Designing a minibinder against a tetratricopeptide repeat protein

The target is a tetratricopeptide repeat protein from unclassified Acidobacteriota, possibly just one domain of it.

Target sequence: MAIYERGLEALQRHDYEGAGNLFDSVLRQYPEEKELHERVRLYLNICQRQVKPRESSPQTVDERLYAATLAINGGQYDQAIAHLRLVRDEDPDNDHALYMLAVAHAQRDEHAEAVAHLERAIALNHENRALARNDPDLEPLRDDESFRAALEAPPLAPRSPHPRRPFKSRTAR

Starting binder sequence: SSKIMTKEEAIEFIKELKEKGIPVLYFYLLEDGGPLIVKFNRRYYVVKTKEELEELVKEIYEQ

The two are predicted to dock like this:
Amino acid sequence: MAIYERGLEALQRHDYEGAGNLFDSVLRQYPEEKELHERVRLYLNICQRQVKPRESSPQTVDERLYAATLAINGGQYDQAIAHLRLVRDEDPDNDHALYMLAVAHAQRDEHAEAVAHLERAIALNHENRALARNDPDLEPLRDDESFRAALEAPPLAPRSPHPRRPFKSRTAR
Amino acid sequence: SSKIMTKEEAIEFIKELKEKGIPVLYFYLLEDGGPLIVKFNRRYYVVKTKEELEELVKEIYEQ
């Protein structure tokens, strides 16, 4: 299979994007070759881990949040965490980033990290408590005592006479 | 091509969905008048118009 051999050659020279594209073509052109697919998926995993998320790199908080949603959809939780940490470092009070960090850590079975971020997100915006109660992505935390405590804490009196802001959309870019 | 949603339009439409019992787990405008991120169940979606969001809801909850 010439395409598969070209993929191996690209991989050997560290052309991980080119190798990934060639291996994807192998999967499409040879859909019934189960042993080949298992081997190609191993090489694709290597290519995906080595490809830098440099193309169309997110530069703003909004772009990083968008990239994180795509990563979560794809099950790439380590990539989502990387984007969200950059948001958190630039805007430590961004409850959207903290909530998504909780989701990504929960999906990695990192319960302490997930609950810590969730508690901060709830402290910044109490609506995140109601969201977390209904979010299937937080299901891995269901039996965690700290998670249950965070969701069953009695509601505080309104934090101020001002309406809560649901999120910081479109901060200055 | 498609009509861009304002912040107020997106908030009002999300309220309408919630009143119908549709579980909107998250929404966020990427920019004023720009695309809306919404979470239904375990997946995030990006929609650019009210019509796209209505079609998405039909595909997920009314089929």

Every structure and every change in binding described here comes from a computer model assessing predicted interfaces, and none has been measured.

1. Problem: The starting binder is the first template. Its Leu25 rests against the target's Asn134 and Pro136, while its Leu30 and Arg43 only graze the target's Asp62 and Asn73, respectively. What follows from Leu25 to Glu, Leu30 to Val and Arg43 to Ser? Solution: A predicted loss, with no reliable placement on the target. Glutamate may be a poor partner for the nonpolar ring of Pro136, though any of the three substitutions could be responsible.

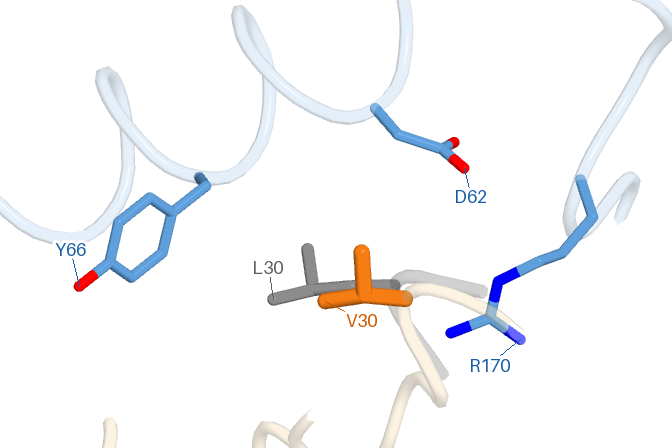
Leu30 to Val overlaid on the template's pose near the target's Asp62, Tyr66 and Arg170, with the old side chain gray, the new one orange and target residues blue. Only one of the repeated predictions is pictured each time, with dashes for its possible hydrogen bonds; the text goes by what most predictions agree on, which may be fewer bonds.

2. Problem: Binder Lys39 forms salt bridges with the target's Asp135 and Asp137, and binder Val46 leans on the target's Tyr66. How does a candidate with Lys39 to Met and Val46 to Leu fare? Solution: It comes out far behind in the prediction, and its position is uncertain. Methionine has roughly lysine's length but no charge to offer the aspartates. The larger leucine may also crowd Tyr66.

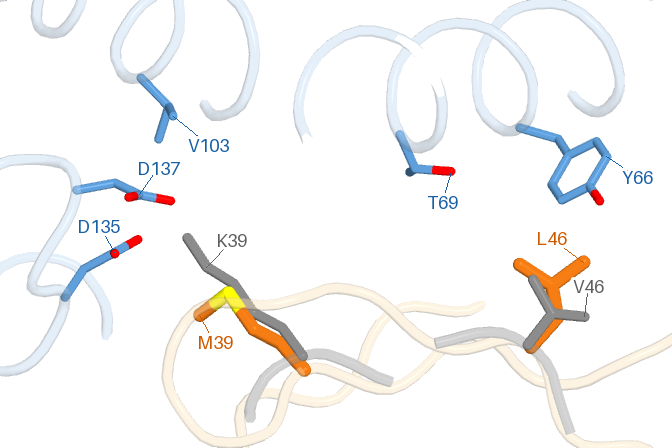
Val46 to Leu and Lys39 to Met overlaid on the template's pose, with the target's Tyr66, Thr69, Asp135 and Asp137.

3. Problem: On the binder's first strand, Leu25 meets the target's Asn134 and Pro136, Leu29 has no lasting contact, and Leu30 brushes the target's Asp62. What about Leu25 to Glu, Leu29 to Phe and Leu30 to Ile? Solution: The predicted effect is negative, and no trustworthy complex emerges. Like candidate 1, this one puts an acid at 25 and a beta-branched residue at 30, so the two suspects cannot be separated.

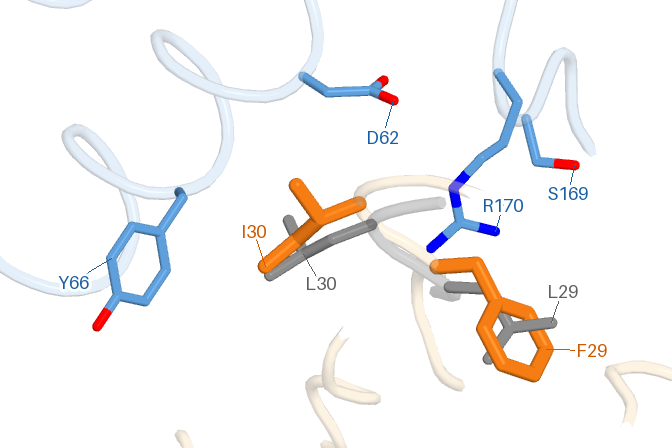
Leu30 to Ile and Leu29 to Phe overlaid on the template's pose, near the target's Asp62, Tyr66, Ser169 and Arg170.

4. Problem: Binder Tyr28 lies against the target's Leu65 and His96, and binder Val46, on the third strand, against the target's Tyr66. What do Tyr28 to Met and Val46 to Ala do? Solution: They bring a large predicted gain, and this candidate becomes the template. The binder shifts: Met28 contacts His96 and the target's Met100, Ala46 still meets Tyr66, and binder Ile37 leaves the target's Thr69. A flexible methionine and a small alanine may let the sheet settle better against the target's helices, although their shares are unknown.

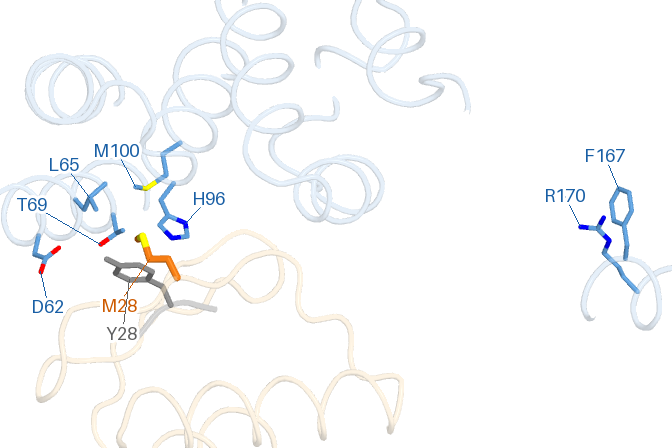
Tyr28 to Met among target residues including Leu65, Thr69, His96 and Met100.

5. Problem: Binder Ile37, on the second strand, now touches the target's Tyr66, and binder Arg43 lies along the target's Asn73. Are Ile37 to Tyr and Arg43 to Tyr expected to help or hurt? Solution: They are expected to hurt. In a shifted pose, both tyrosines keep the old partners, and Tyr43 also reaches the target's Tyr16. The contacts do not explain the loss, a reminder that touching more of the target need not improve a design.

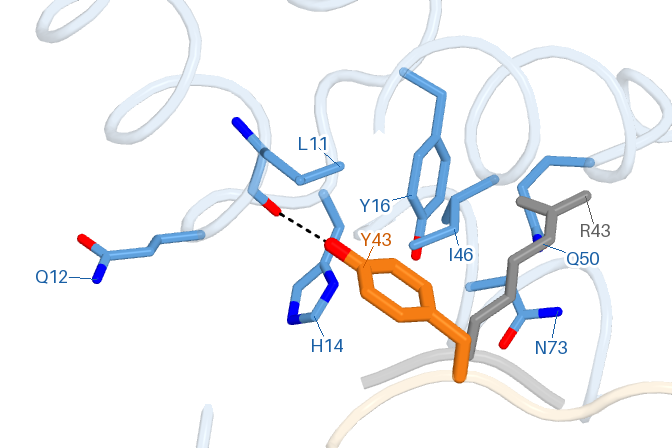
Arg43 to Tyr, with the old binder overlaid on the new pose, near the target's His14, Tyr16, Gln50 and Asn73.

6. Problem: Binder Tyr44 nestles among the target's Thr69, Ile72 and Met100, and its backbone hydrogen-bonds to the target's Asn73. Binder Ala46 meets the target's Tyr66. What happens with Tyr44 to Pro and Ala46 to Leu? Solution: The candidate is predicted to bind far more weakly, and the model cannot settle on a placement. Proline removes the aromatic ring and lacks the backbone NH that a regular strand uses, so it probably disturbs both packing and shape. Leucine at 46 may add crowding.

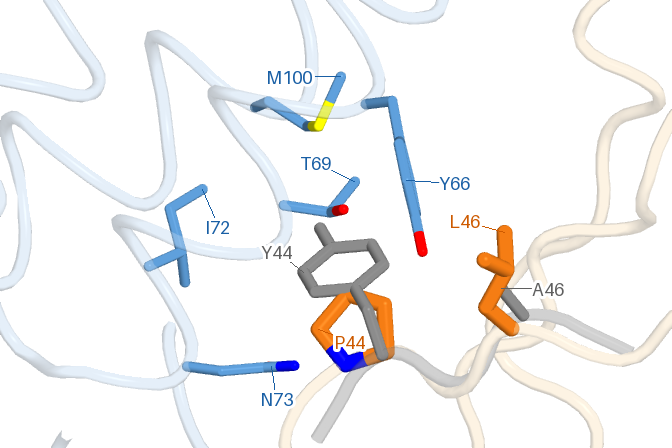
Tyr44 to Pro and Ala46 to Leu overlaid on the template's pose, beside the target's Tyr66, Thr69, Ile72, Asn73 and Met100.

7. Problem: Binder Leu29 has no stable target partner, Leu30 rests on the target's Asp62, and binder Ile37 on the target's Tyr66. Where do Leu29 to Arg, Leu30 to Met and Ile37 to Ala leave the design? Solution: Far behind in the prediction, without a dependable pose. Alanine gives up most of the nonpolar surface that met Tyr66, and a charge at 29 could unsettle the binder's own fold. Neither explanation is tested separately.

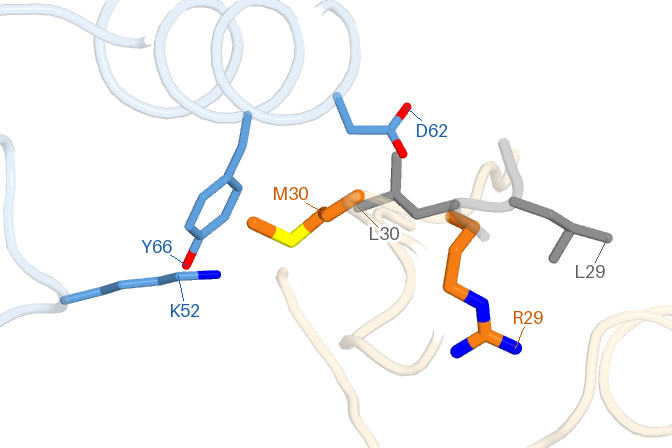
Leu30 to Met and Leu29 to Arg overlaid on the template's pose, near the target's Lys52, Asp62 and Tyr66.

8. Problem: Binder Tyr26 hydrogen-bonds to the target's His96 and presses against it and the target's Tyr99 and Leu131. Binder Arg43 contacts the target's Asn73. What is the effect of Tyr26 to Ser with Arg43 to Glu? Solution: A large predicted loss. The binder moves, Ser26 scarcely reaches His96, and Glu43 hydrogen-bonds to the target's Tyr16. Serine retains a hydroxyl but cannot cover the surface the ring did, which the new bond probably cannot make up for.

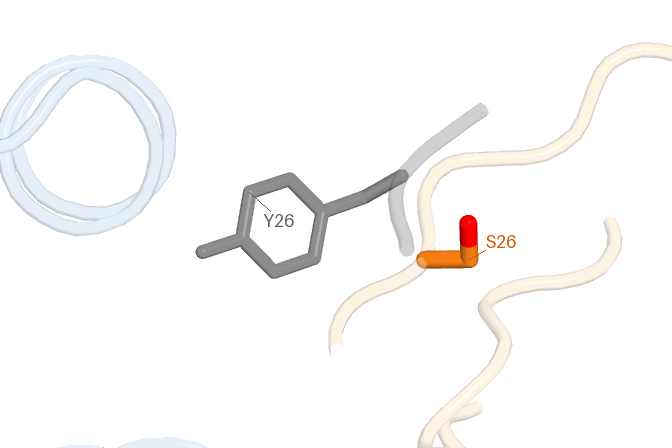
Tyr26 to Ser, with the old binder overlaid on the new pose and no target residue near enough to be drawn.

9. Problem: Binder Lys39 pairs with the target's Asp135 and Asp137. In a binder loop, Arg42 lies over the target's Pro136 and Asp137, while neighboring Arg43 meets the target's Asn73. How do Lys39 to Phe, Arg42 to Tyr and Arg43 to Ser compare with the template? Solution: The predicted effect is strongly negative, with no credible docking arrangement. Three positive charges disappear, two of them beside an acidic patch, and neutral rings are unlikely to replace that attraction.

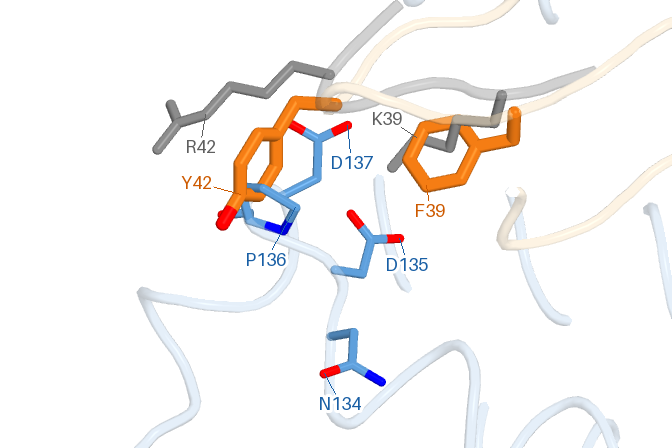
Arg42 to Tyr and Lys39 to Phe overlaid on the template's pose, by the target's Asn134, Asp135, Pro136 and Asp137.

10. Problem: Binder Tyr26 has its hydrogen bond to the target's His96 and its packing against His96, Tyr99 and Leu131. Binder Gly33, in a loop, makes no consistent contact. What comes of Tyr26 to Phe and Gly33 to Leu? Solution: This candidate is predicted to bind more tightly and becomes the template. In an adjusted pose, Phe26 lies against His96 and Tyr99, Leu33 reaches the target's Glu63 and Tyr66, and binder Leu30 picks up the target's Leu65. The hydroxyl at 26 seems dispensable, and the added nonpolar packing may account for the gain.

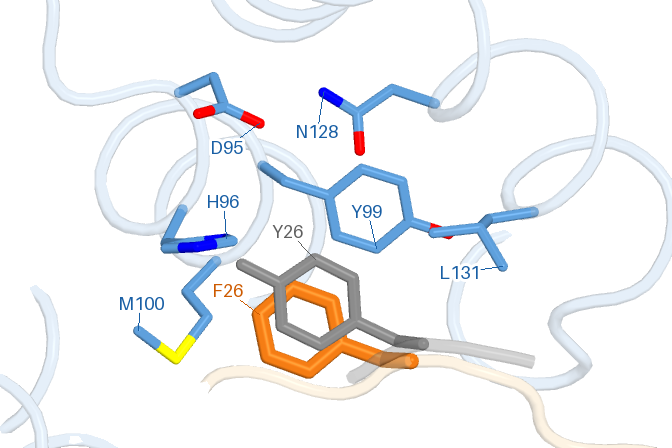
Tyr26 to Phe among target residues including His96, Tyr99, Met100 and Leu131.

11. Problem: Binder Leu30 now sits among the target's Asp62, Leu65 and Tyr66, and the backbone of binder Glu31 hydrogen-bonds to Asp62. Binder Lys39 still pairs with the target's Asp135 and Asp137. What do Leu30 to Tyr, Glu31 to Ile and Lys39 to Gly yield? Solution: A large predicted loss and an unresolved placement. Glycine cannot form salt bridges and tends to destabilize strands, while tyrosine may be too bulky for the space at 30.

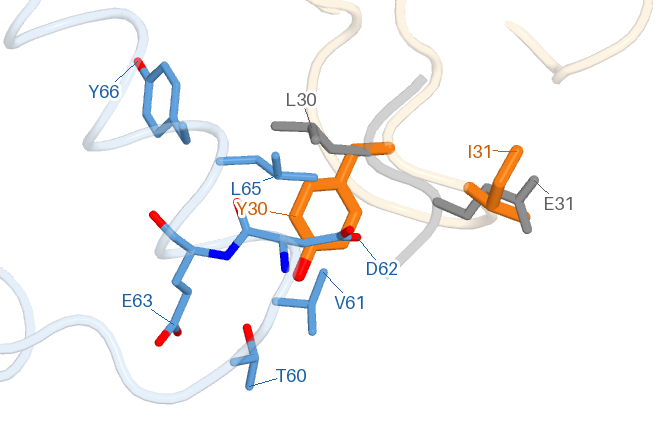
Leu30 to Tyr and Glu31 to Ile overlaid on the template's pose, near the target's Asp62, Glu63, Leu65 and Tyr66.

12. Problem: Binder Ala46 touches the target's Tyr66, whereas Glu59, in the binder's second helix, has no regular contact. How does the pair Ala46 to Pro and Glu59 to Arg do? Solution: It comes out well behind in the prediction, a large loss. Pro46 keeps Tyr66, but the binder shifts, its Phe26 gaining the target's Leu131 and its Leu25 losing the target's Pro136. Arg59 finds no steady partner. Proline may distort the strand, and the charge reversal could act indirectly.

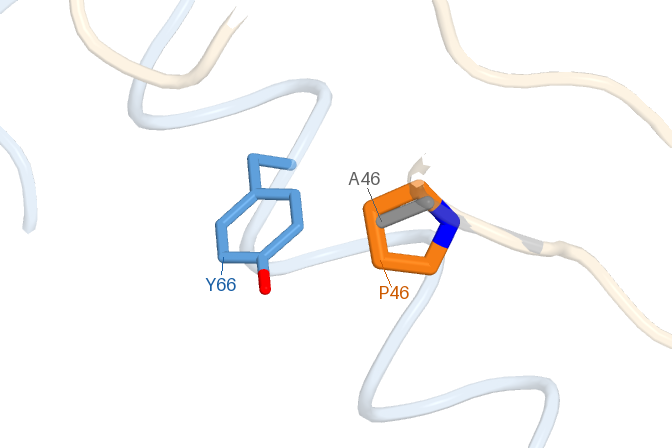
Ala46 to Pro beside the target's Tyr66, with the old binder overlaid on the new pose.

13. Problem: Binder Phe26 rests on the target's His96 and Tyr99, and binder Glu59 holds no target contact. What is predicted for Phe26 to Ser with Glu59 to Arg? Solution: Weaker binding. Neither new residue engages the target steadily. As the pose changes, binder Leu25 loses the target's Pro136, and binder Tyr44 stops packing against the target's Asn73. Together with candidate 8, this suggests that the ring at 26 helps to seat the whole sheet.

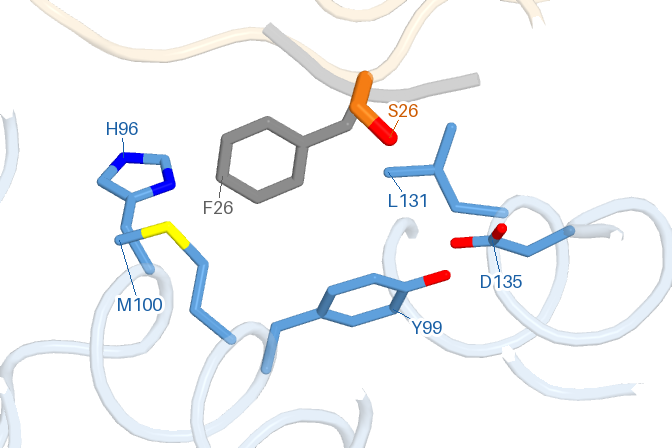
Phe26 to Ser with target residues including His96, Tyr99, Met100 and Leu131.

14. Problem: Binder Phe26 meets the target's His96 and Tyr99, and binder Leu33 the target's Glu63 and Tyr66. Binder Tyr44 contacts the target's Thr69, Ile72, Met100 and Asn73, with a backbone bond to the last. What about Phe26 to Leu, Leu33 to Met and Tyr44 to Arg? Solution: They are expected to hurt badly, and the model finds no convincing fit. Two interface rings go at once, and arginine's charge probably suits the largely nonpolar site around 44 poorly.

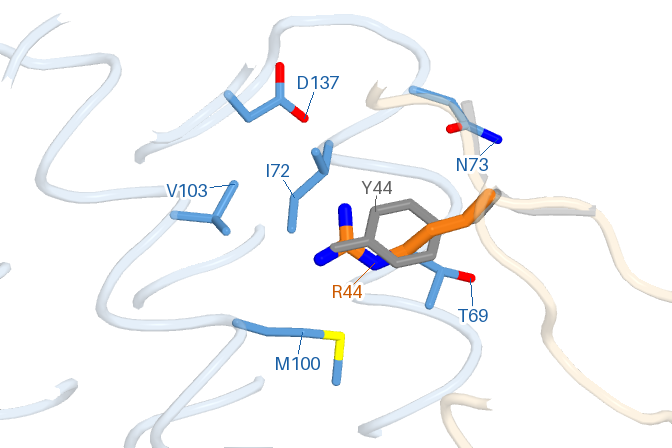
Tyr44 to Arg overlaid on the template's pose, among target residues including Thr69, Ile72, Asn73 and Met100.

15. Problem: Binder Glu31, in a loop, bonds through its backbone to the target's Asp62, and binder Ala46 abuts the target's Tyr66. What results from Glu31 to Pro and Ala46 to Pro? Solution: The predicted effect is negative. Pro31 only skims Asp62, as expected of a residue with no backbone NH to donate. Pro46 retains Tyr66, but binder Leu25 and Phe26 lose the target's Pro136 and Tyr99, respectively. Either proline could contribute.

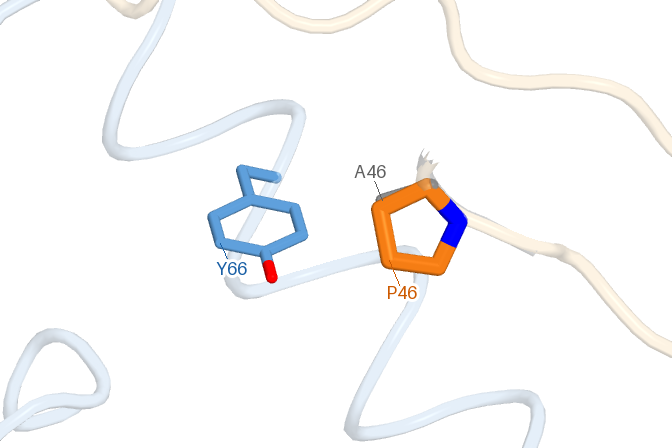
Ala46 to Pro next to the target's Tyr66.

16. Problem: Binder Leu30 is bedded on the target's Asp62, Leu65 and Tyr66, and binder Leu33 on the target's Glu63 and Tyr66. How do Leu30 to Asn and Leu33 to Met perform? Solution: The candidate is predicted to bind much more weakly. The binder slides, leaving Asn30 grazing the target's Asp93 and Met33 against the target's Asp91. Binder Phe26 loses the target's His96 and Tyr99, and fresh contacts, such as binder Phe27 with His96, do not compensate. The leucines probably help to hold this end in place.

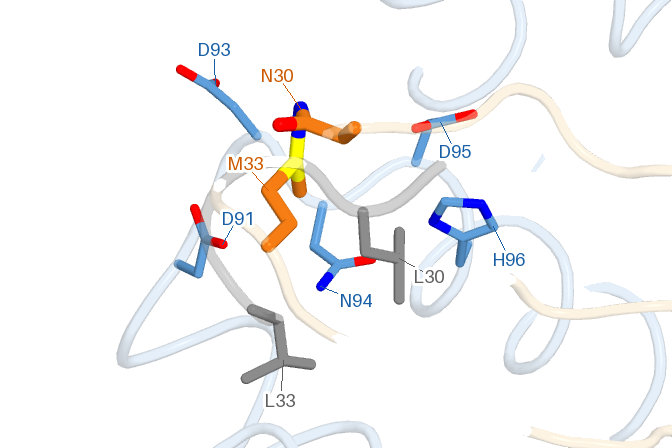
Leu33 to Met and Leu30 to Asn, with the old binder overlaid on the new pose, near the target's Asp91, Asp93 and His96.

17. Problem: Binder Phe26 contacts the target's His96 and Tyr99, binder Met28 the target's Leu65, His96 and Met100, and binder Ala46 the target's Tyr66. What do Phe26 to Ser, Met28 to Tyr and Ala46 to Val produce? Solution: A large predicted loss. Ser26 barely reaches His96 and the target's Leu131, Tyr28 misses Met100, and Val46 stays on Tyr66. Binder Ile37 regains the target's Thr69, but binder Leu25, Leu30 and Tyr44 each lose some packing. Removing the ring at 26 and reversing candidate 4 probably both cost something.

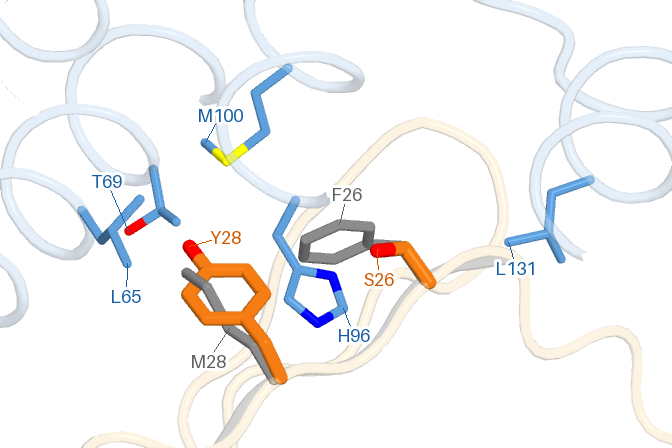
Met28 to Tyr and Phe26 to Ser, with the old binder overlaid on the new pose, near the target's Leu65, His96, Met100 and Leu131.

18. Problem: Binder Lys3, in a loop, and Leu29, on the first strand, have no lasting target contacts, while binder Arg43 lies against the target's Asn73. What follows from Lys3 to Arg, Leu29 to Tyr and Arg43 to Ile? Solution: The candidate comes out ahead in the prediction and becomes the template. Arg3 and Tyr29 still have no steady partners, and Ile43 only brushes the target's His14, Tyr16 and Asn73. These contacts do not explain the gain. Tyrosine and isoleucine both favor strands, so a steadier sheet is one possibility.

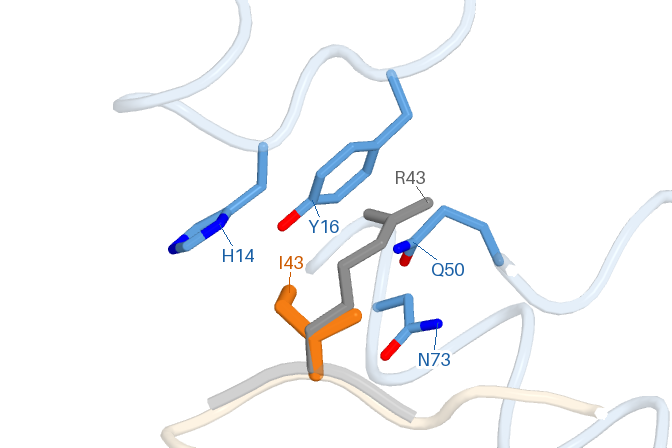
Arg43 to Ile, with the old binder overlaid on the new pose, near the target's His14, Tyr16, Gln50 and Asn73.

Candidate 18 is the best design overall, far ahead of the start in the prediction and with a confidently modelled interface. It carries Tyr28 to Met and Val46 to Ala from candidate 4, Tyr26 to Phe and Gly33 to Leu from candidate 10, and its own Lys3 to Arg, Leu29 to Tyr and Arg43 to Ile.

Final binder sequence: SSRIMTKEEAIEFIKELKEKGIPVLFFMYLEDLGPLIVKFNRIYYAVKTKEELEELVKEIYEQ

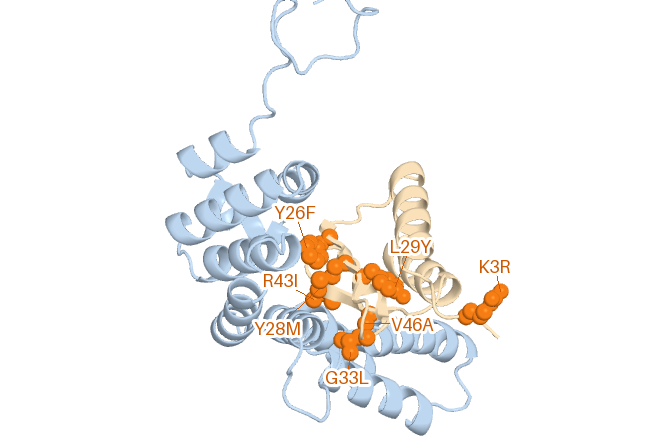
The whole final complex, with the target pale blue, the binder pale orange and the side chains that differ from the start shown as orange spheres.

For this target, the predictions favor a sheet that lays nonpolar side chains across the helices, though every substitution was tested alongside others. They favor an aromatic ring at binder position 26 against the target's His96 and Tyr99, methionine at 28 reaching the target's Leu65 and Met100, and tyrosine at 44 over the target's Thr69, Ile72, Asn73 and Met100. Around the target's Tyr66, the preferred binder residues are Leu30, Leu33 and Ile37, with a small alanine at 46. Binder Leu25 covers the target's Pro136.

Polar contacts complete the modelled interface. Binder Lys39 and Arg42 supply positive charge to the target's Asp135 and Asp137 patch, and Arg42 also hydrogen-bonds to the target's Gln107. The binder's backbone bonds to the target's Asp62 at 31 and 32, although the Asp32 side chain brings a like charge close, and to the target's Asn73 at 44.

The predictions argue against removing the charge at binder position 39, giving up the rings at 26 or 44, replacing Leu30, placing glutamate at 25 or leucine at 46, and putting proline at 31, 44 or 46.